# Mutating a minibinder against a bacterial sigma-70 ECF-like protein

Our target is a bacterial RNA polymerase sigma-70 ECF-like HTH domain-containing protein.

Target sequence: MPDDFSREPPRGRFPTTRRSAVVAVGSDDPAERARSFDILVRAYWKPVYKHLRVRWRMEGERAADLTQGFFARALEQRTFSAYDPARALFRTYLKMCLDRFVMKEAESSGRQKRGGHAVTLSLDFPSAEREIEALAVPAPDSIDTYFDREWTRHLVGMAVDALRERCERGGKQLTFRVFERYVLDDGPEARPTYAELAAELGIKVTDVTNYLAFARREFRGLLLDKLREITGSEAEFEAESRALLGGAR

Starting minibinder: LKGLSPKKRKEYEKIYARFNSWLDRMVVYHALYKAIGSEEEIKEFEKNFKKQKKEYEDRLEAIL

Structure prediction before any mutation:
């Protein structure tokens, strides 16, 4: 193979060549570790909280406290940098770490751990609670898949929020409204036609098709960028991408 | 569920809970297919959804 001595070094503006948060959380650079850890907290805090509430049947204050404690412990002990992509998906590794953390906390026999966290994270637990109240509690024989369901919901929600923000910055509020109305309806039997959507929004059908095409392309990029951030290798990213889209079957 | 034996009531409730969990999951995947899937993929998803929904509904009705 030719040595590419003339090649420019990667510049960090090419997302496919930048290390994911999963890889970078073990970096020797403290700023890179902190940024990467924050990315992982943002991606996982909501499914973690919901898992504690539903799988472990914890009340809200306890679940919020343990969510904070889990991430604080993971930061202090560098739990996420010990992840081995050859053995499991990062999502599976994190869930295993969470369940172990809960079991260790139960062994503390009535100890009430309030302080001791180096950092208290600012997390919107009320929004997670509203989602729990709005959705069906899983059947007992489906509870093992509940974490993955809510991880997927949160990942999609983060991508929707990112699209909304991008559209707002670009003056494309109507484009986002078309996407929101078409994509986020209540169910498969309620999907509007393009003509119905055009009439509702007071725009041409061709505007609906053009706005939707743009929004869907941007959303796909945002969703896959977020997924790549929380996987430890290209092989893991490809596996998680297939699982994400294939889960409807 | 009045008039069902305790065994049939438990069976109905188990299937009903699975059905609702499945519905909640399908909302997310329908959104994903509408967001990034082809028109053919969306239609195939919707066809499969209707088929599976009817299977759940038929199972519940058969217990009554």
């Amino acid at each position: 193979m030719p040595d590419d001595f003339s090649r420019e070094p990667p510049r960090g503006r090419f997302p496919t060549t930048r290390r994911s948060a999963v890889v970078a959380v073990g970096s020797d650079d403290p700023a890179e570790r902190a940024r990467s850890f924050d990315i992982l907290v943002r991606a996982y805090w909501k499914p973690v909280y919901k898992h504690l509430r539903v799988r472990w049947r914890m009340e809200g204050e306890r679940a919020a406290d343990l969510t904070q404690g889990f991430f604080a412990r993971a930061l202090e002990q560098r739990t996420f940098s010990a992840y081995d992509p050859a053995r499991a998906l990062f999502r599976t590794y994190l869930k295993m770490c969470l369940d172990r953390f809960v079991m260790k906390e139960a062994e503390s026999s009535g100890r009430q751990k309030r302080g001791g966290h180096a950092v208290t994270l600012s997390l919107d637990f009320p929004s997670a609670e509203r989602e729990i109240e709005a959705l069906a509690v899983p059947a007992p024989d489906s509870i093992d898949t509940y974490f993955d369901r809510e991880w997927t919901r949160h990942l999609v929600g983060m991508a929707v929020d990112a699209l909304r923000e991008r559209c707002e910055r670009g003056g494309k509020q109507l484009t986002f409204r078309v996407f929101e109305r078409y994509v986020l309806d209540d169910g498969p039997e309620a999907r509007p036609t393009y003509a119905e959507l055009a009439a509702e929004l007071g725009i041409k059908v061709t505007d609906v098709t053009n706005y939707l095409a743009f929004a869907r392309r941007e959303f796909r990029g945002l969703l896959l960028d977020k997924l790549r951030e929380i996987t430890g290798s290209e092989a893991e990213f490809e596996a998680e991408s297939r699982a994400l889209l294939g889960g409807a079957r | 569920l009045k008039g069902l034996s305790p065994k049939k009531r438990k069976e109905y409730e188990k299937i009903y809970a699975r059905f609702n969990s499945w519905l909640d999951r399908m909302v997310v995947y329908h959104a994903l297919y509408k967001a990034i899937g082809s028109e053919e993929e969306i239609k195939e998803f919707e066809k499969n959804f209707k088929k599976q929904k009817k299977e759940y509904e038929d199972r519940l009705e058969a217990i009554l």

The structures here come from a model, and every effect on binding is predicted from them, not measured.

## Round 1: A to L at position 35

If we change A to L at position 35 of the binder, predicted binding falls sharply. A35, on the first helix, nestles against the target's F179, V183 and F219, and its backbone hydrogen-bonds to the target's R216. With leucine, no reliable complex emerges. These surroundings are hydrophobic, but they probably leave room for only a small side chain.

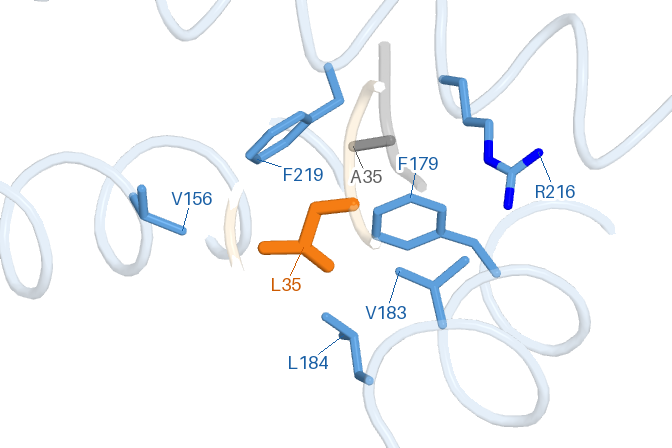
A to L at position 35 near target F179, V183 and F219, with the old side chain gray, the new one orange and target residues blue. These views use one predicted model apiece and draw its polar contacts as dashes; the description keeps to bonds found in a majority of the models.

## Round 2: K to L at position 50

K to L at position 50 appears inconsequential for predicted binding. This lysine on the second helix only grazes the target's E189. Leucine rests against that glutamate but cannot complement its charge, which may be why the added contact earns nothing. We keep the starting design.

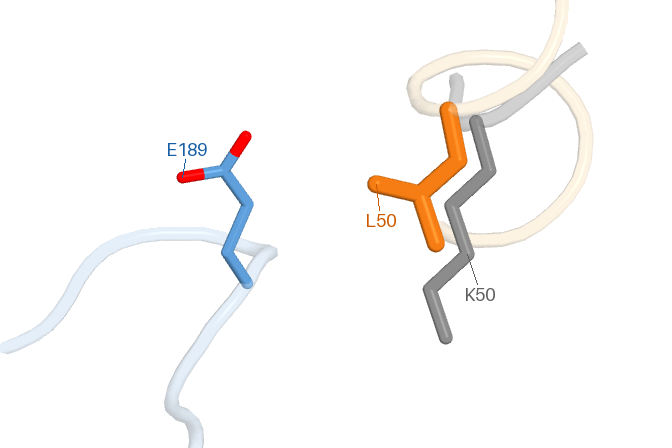
K to L at position 50, beside target E189.

## Round 3: V to L at position 28, L to F at position 32

The predicted verdict on V to L at position 28 with L to F at position 32: binding worsens. Both sit on the first helix. Residue 28 stays against the target's R153, while residue 32 keeps the target's V156 and L244 and adds L223 and A248. Elsewhere, the binder's D24 loses its backbone hydrogen bond to target R153, and the binder's A17 leaves target A139. The extra bulk may shift the helix, though we cannot blame either mutation alone.

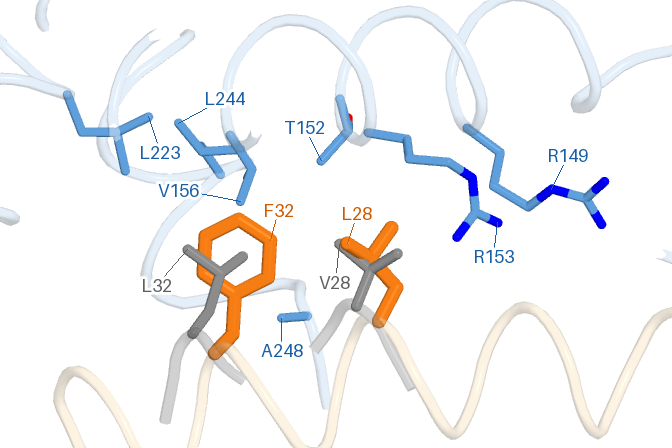
V to L at position 28 and L to F at position 32, with target R153, V156, L223 and L244.

## Round 4: I to Q at position 42

Scoring I to Q at position 42 predicts much poorer binding. I42, on the second helix, lies against the target's R191, which also forms salt bridges with the binder's E39 and E46. With glutamine, the model cannot place the binder with confidence. Arginine has a hydrocarbon stem below its charged tip, and isoleucine plausibly supports that stem better than a polar amide does.

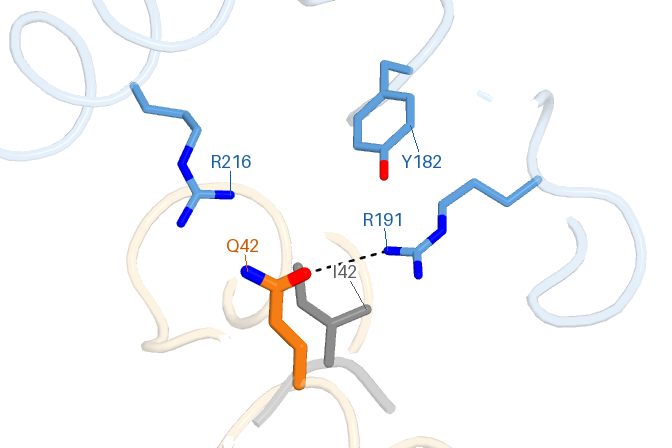
I to Q at position 42, with target Y182, R191 and R216.

## Round 5: L to A at position 32

If we change L to A at position 32, binding is expected to drop steeply. The leucine reaches the target's V156 and L244, and trimming it to a methyl group leaves no convincing complex. The likely cost is an unfilled space in a hydrophobic patch.

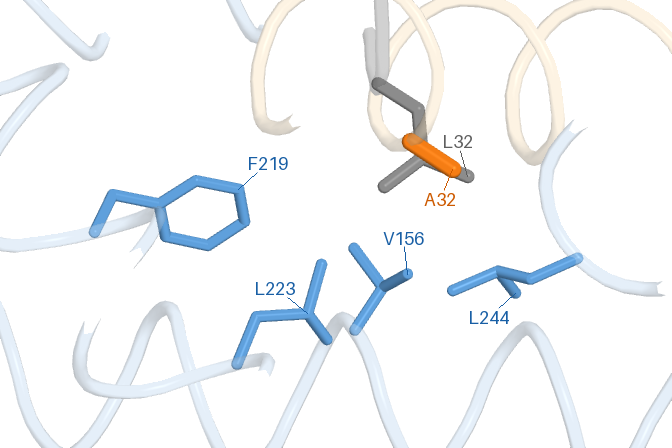
L to A at position 32, with target V156, F219, L223 and L244.

## Round 6: R to L at position 18, K to R at position 34

R to L at position 18 with K to R at position 34 appears detrimental to predicted binding. On the first helix, residue 18 trades a salt bridge with the target's D141 for contact with its A139. R34 retains the lysine's hydrogen bonds to the target backbone at Y182 and V183 and adds D186, while the binder's A31 slips off V183. The lost salt bridge may outweigh the gain, but the pair hides each mutation's share.

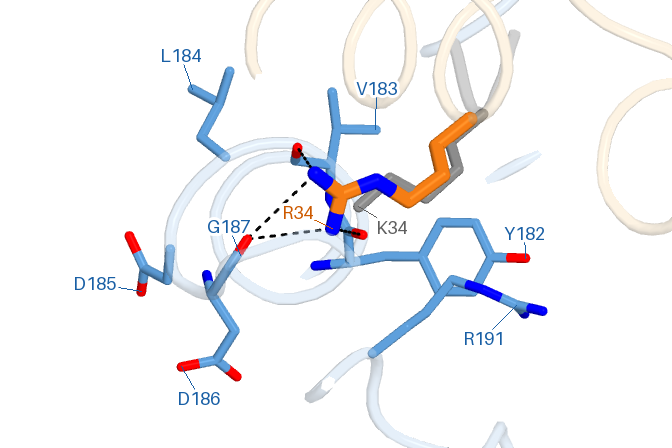
K to R at position 34, with target Y182, V183, D186 and R191.

## Round 7: N to D at position 20, V to S at position 27, Y to D at position 29

The computed verdict on N to D at position 20, V to S at position 27 and Y to D at position 29: binding weakens. Of these first-helix residues, only Y29 starts with substantial contact, against the target's T152, G247 and A248. Now the binder docks differently. Its D20 and D29 pair with the target's R249 and R216, and its S27 hydrogen-bonds to target R220. The new acids may draw it toward other arginines, so new salt bridges need not mean progress.

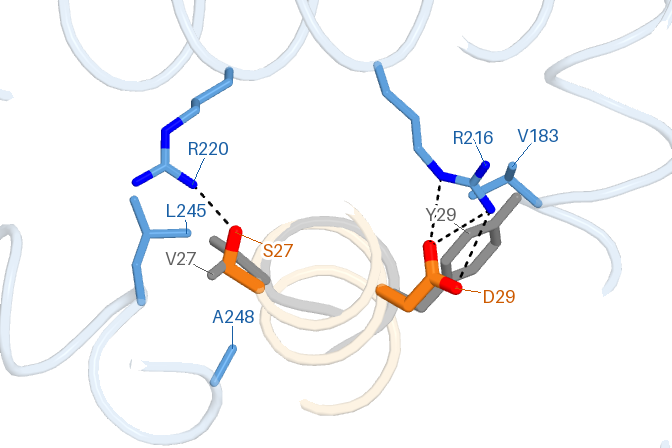
Y to D at position 29 and V to S at position 27 near target R216, R220 and L245, with the old binder laid onto the new pose.

## Round 8: S to D at position 21, R to D at position 25, L to F at position 32

Scoring S to D at position 21, R to D at position 25 and L to F at position 32 predicts far poorer binding. Beforehand, the binder's S21 skims target residues 137 to 139 and R149, its R25 leans on that same arginine, and its L32 fills the hydrophobic patch. Afterward, we have no dependable structure to inspect. Acids one helical turn apart might repel each other, or the phenylalanine might crowd its site.

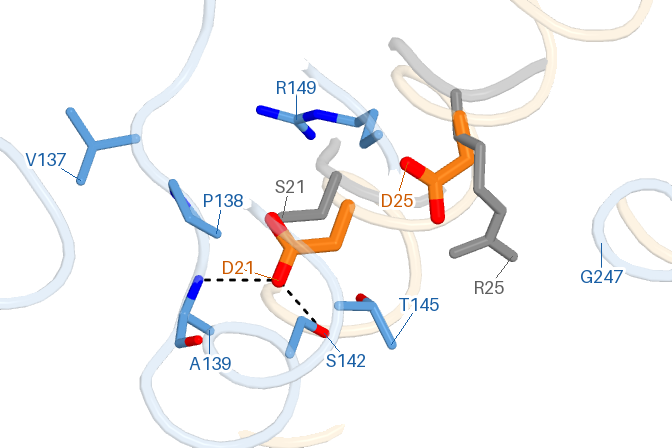
S to D at position 21 and R to D at position 25, with target P138, T145 and R149.

## Round 9: F to P at position 45

If we change F to P at position 45, predicted binding goes far down. The binder's F45 touches the target's A248, and with proline the model finds no trustworthy arrangement. Proline removes the aromatic ring and lacks the backbone NH that a helix needs, so it probably distorts the second helix too.

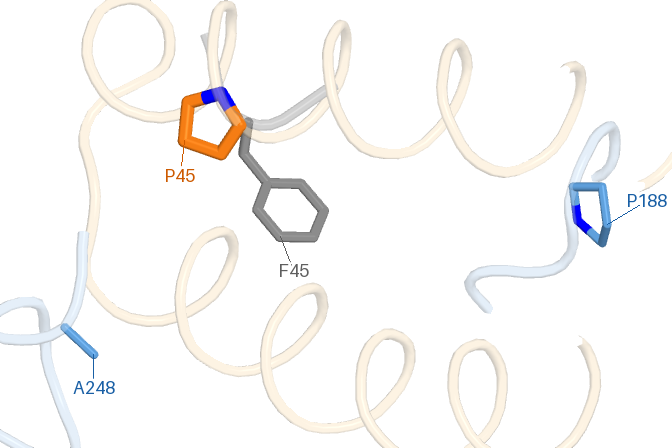
F to P at position 45, with target P188 and A248.

## Round 10: M to V at position 26

M to V at position 26 appears to leave predicted binding about level. This first-helix methionine brushes the target's G247 and A248, whereas valine meets its P188. The binder's H30 gains target G187, but its A31 loses target V183. These small exchanges seem to cancel, and the starting design remains the running best.

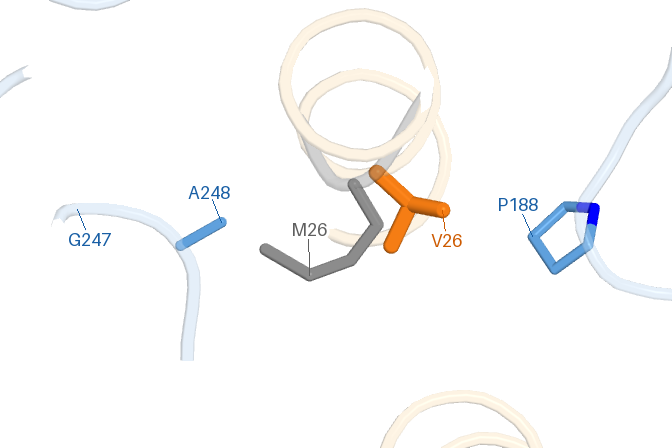
M to V at position 26, with target P188, G247 and A248.

## Round 11: L to V at position 32, E to W at position 46

The predicted verdict on L to V at position 32 with E to W at position 46: binding worsens greatly. No credible complex forms in the model. Valine shortens the reach toward the target's V156 and L244, and tryptophan cannot replace the salt bridge to its R191. Either loss could be responsible.

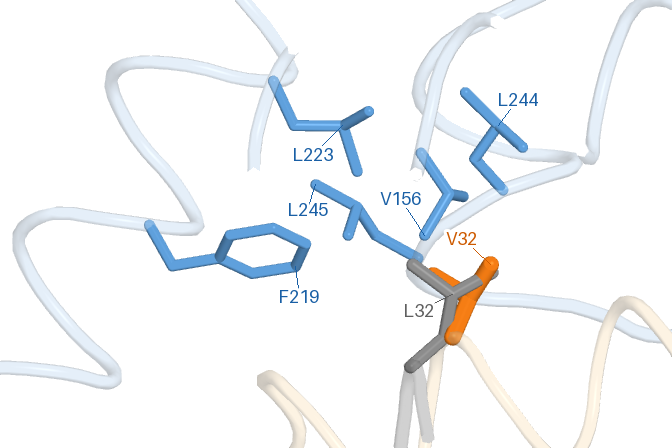
L to V at position 32, with target V156, L223 and L244.

## Round 12: A to I at position 31, K to G at position 34, G to P at position 37

Scoring A to I at position 31, K to G at position 34 and G to P at position 37 predicts much weaker binding. In the running best, A31 touches target V183, K34 hydrogen-bonds to the target backbone at Y182 and V183, and G37, in the loop between the helices, offers its backbone to target R216. The mutant's placement is uncertain. Glycine removes the lysine's side chain and proline may strain the turn, but we cannot separate the three effects here.

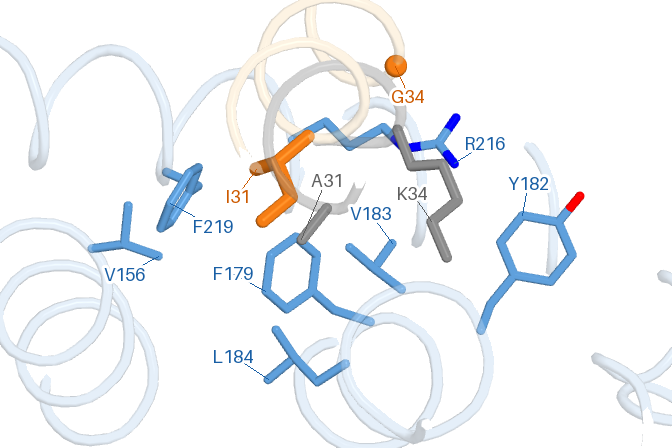
K to G at position 34 and A to I at position 31, with target Y182, V183 and L184.

## Round 13: L to K at position 32

If we change L to K at position 32, modelled binding plunges, and the binder has no well-defined seat. Lysine is long enough to reach the target's V156 and L244, but it brings a charge to a nonpolar site. Alongside the alanine result, this suggests that both size and hydrophobicity matter here.

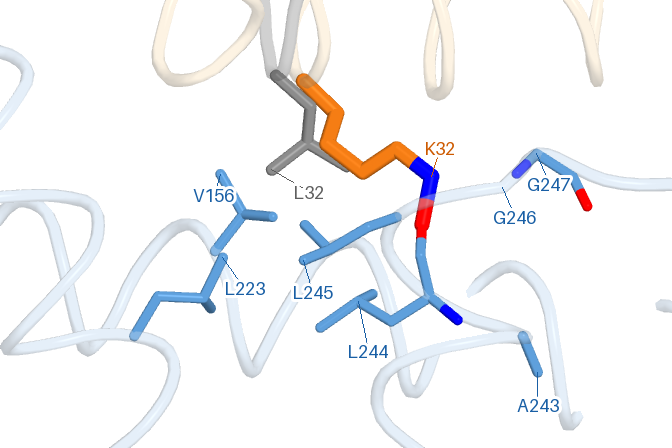
L to K at position 32, with target V156, L223 and L244.

## Round 14: A to I at position 31

A to I at position 31, on its own, appears beneficial to predicted binding. Where alanine touches the target's V183, isoleucine reaches its L184, and the binder's N20 picks up target A136. The binder's Y33 and K34 give up hydrogen bonds to the target backbone at L245 and Y182, so better hydrophobic filling seems to more than repay them. This becomes the running best. It also suggests that the trouble in round 12 involves the other mutations.

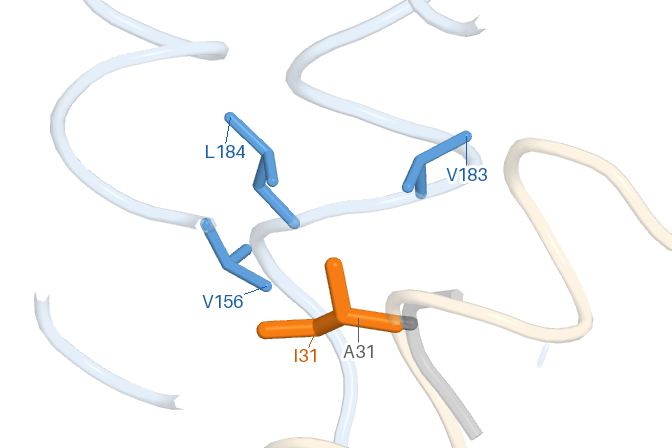
A to I at position 31, with target V156, V183 and L184.

## Round 15: K to M at position 34, G to Y at position 37, F to G at position 49

The computed verdict on K to M at position 34, G to Y at position 37 and F to G at position 49: binding is far worse, with no reliable docking. Methionine cannot supply lysine's hydrogen bond to the backbone of target V183, and tyrosine may not suit the turn beside target R216. The binder's F49 has no lasting target contact in the running best, but glycine could loosen its helix. Any of these might contribute, and we keep none.

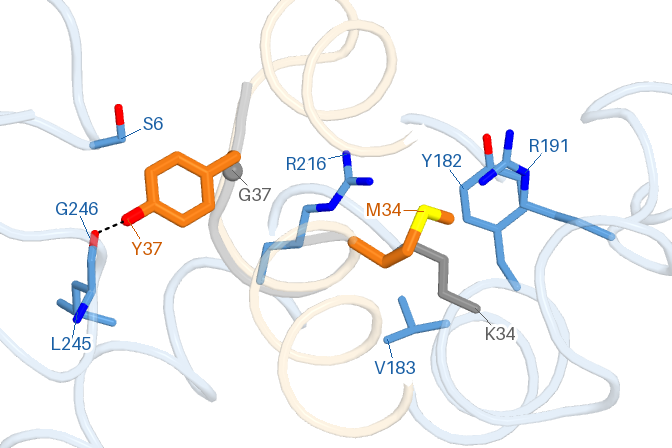
K to M at position 34 and G to Y at position 37, with target V183, R191 and R216.

## Round 16: S to D at position 21, Y to R at position 29

Scoring S to D at position 21 with Y to R at position 29 predicts better binding. Where serine makes only glancing contact, D21 settles against the target's P138 and forms a salt bridge with its R149. Residue 29 leaves target G247 and A248 and just brushes G246. The binder's R25 also gains a hydrogen bond to target T145, and its V28 reaches target V156. The salt bridge is a tempting explanation, but neither mutation is tested alone. Both join I31 in the running best.

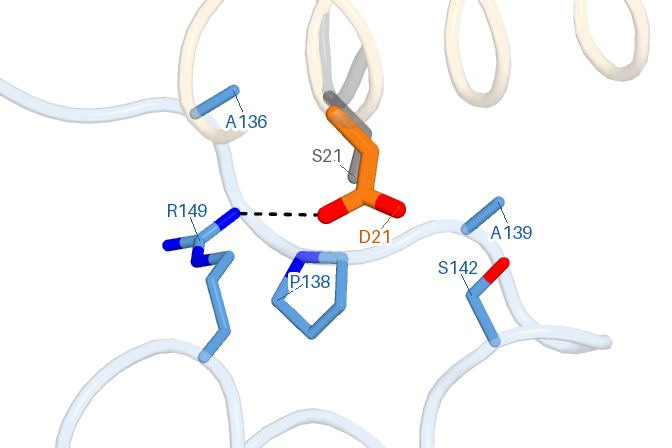
S to D at position 21, with target P138 and R149.

## Round 17: H to G at position 30, S to D at position 38, E to D at position 41

If we change H to G at position 30, S to D at position 38 and E to D at position 41, predicted binding goes up. Residue 30 loses a faint contact with target D186, and loop residue 38 stays peripheral, near target R216 and now R249. On the second helix, residue 41 goes from no consistent contact to lying against target R249 and hydrogen-bonding to its backbone. The binder's K34 shifts its hydrogen bonding along the target backbone from V183 to G187 and A190. Either change could help, and we carry all three mutations forward.

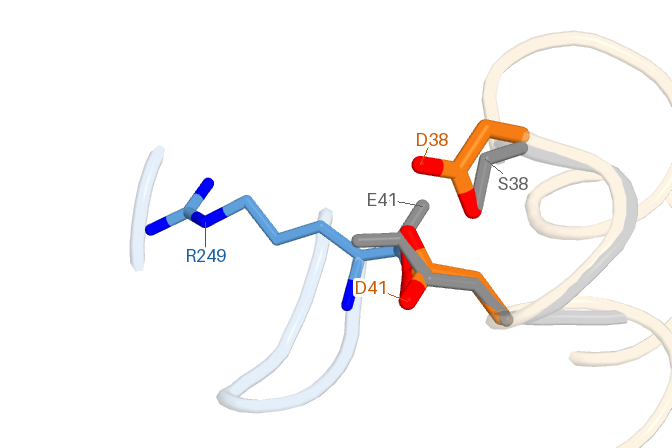
E to D at position 41 and S to D at position 38, with target R249.

## What this target wants

The design from round 17 is the overall best, combining the mutations of rounds 14, 16 and 17. It is predicted to bind far better than the start, and its interface is modelled with confidence.

Final sequence: LKGLSPKKRKEYEKIYARFNDWLDRMVVRGILYKAIGDEEDIKEFEKNFKKQKKEYEDRLEAIL

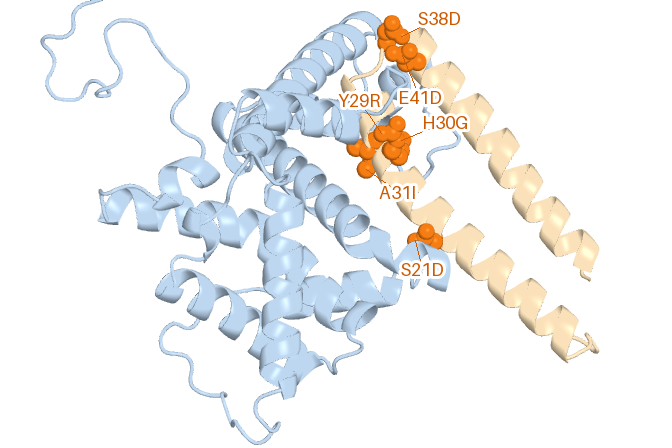
The whole final complex, with the target pale blue, the binder pale orange and side chains that differ from the start as orange spheres.

The predictions favor a closely fitted hydrophobic center on the binder's first helix: isoleucine at 31 for the target's V183 and L184, leucine at 32 for its V156 and L244, and a small alanine at 35 against its F179, V183 and F219. On the second helix, they favor isoleucine at 42 beside target R191. Single mutations support each of these choices.

Around that center, the evidence comes from contacts and combined mutations, so it is softer. The favored binder offers acids at 21 and 24 to target R149, and at 39 and 46 to target R191. It pairs arginine at 18 with target D141, reaches the target backbone with lysine at 34 and aspartate at 41, and keeps glycine at 37 beside target R216. Positions 26 and 50 tolerate the replacements tried.

The predictions argue against bulk at 35, a tiny or charged side chain at 32, a polar one at 42 and proline within the second helix. They also advise care with added acids, which may steer the binder toward a different set of the target's arginines.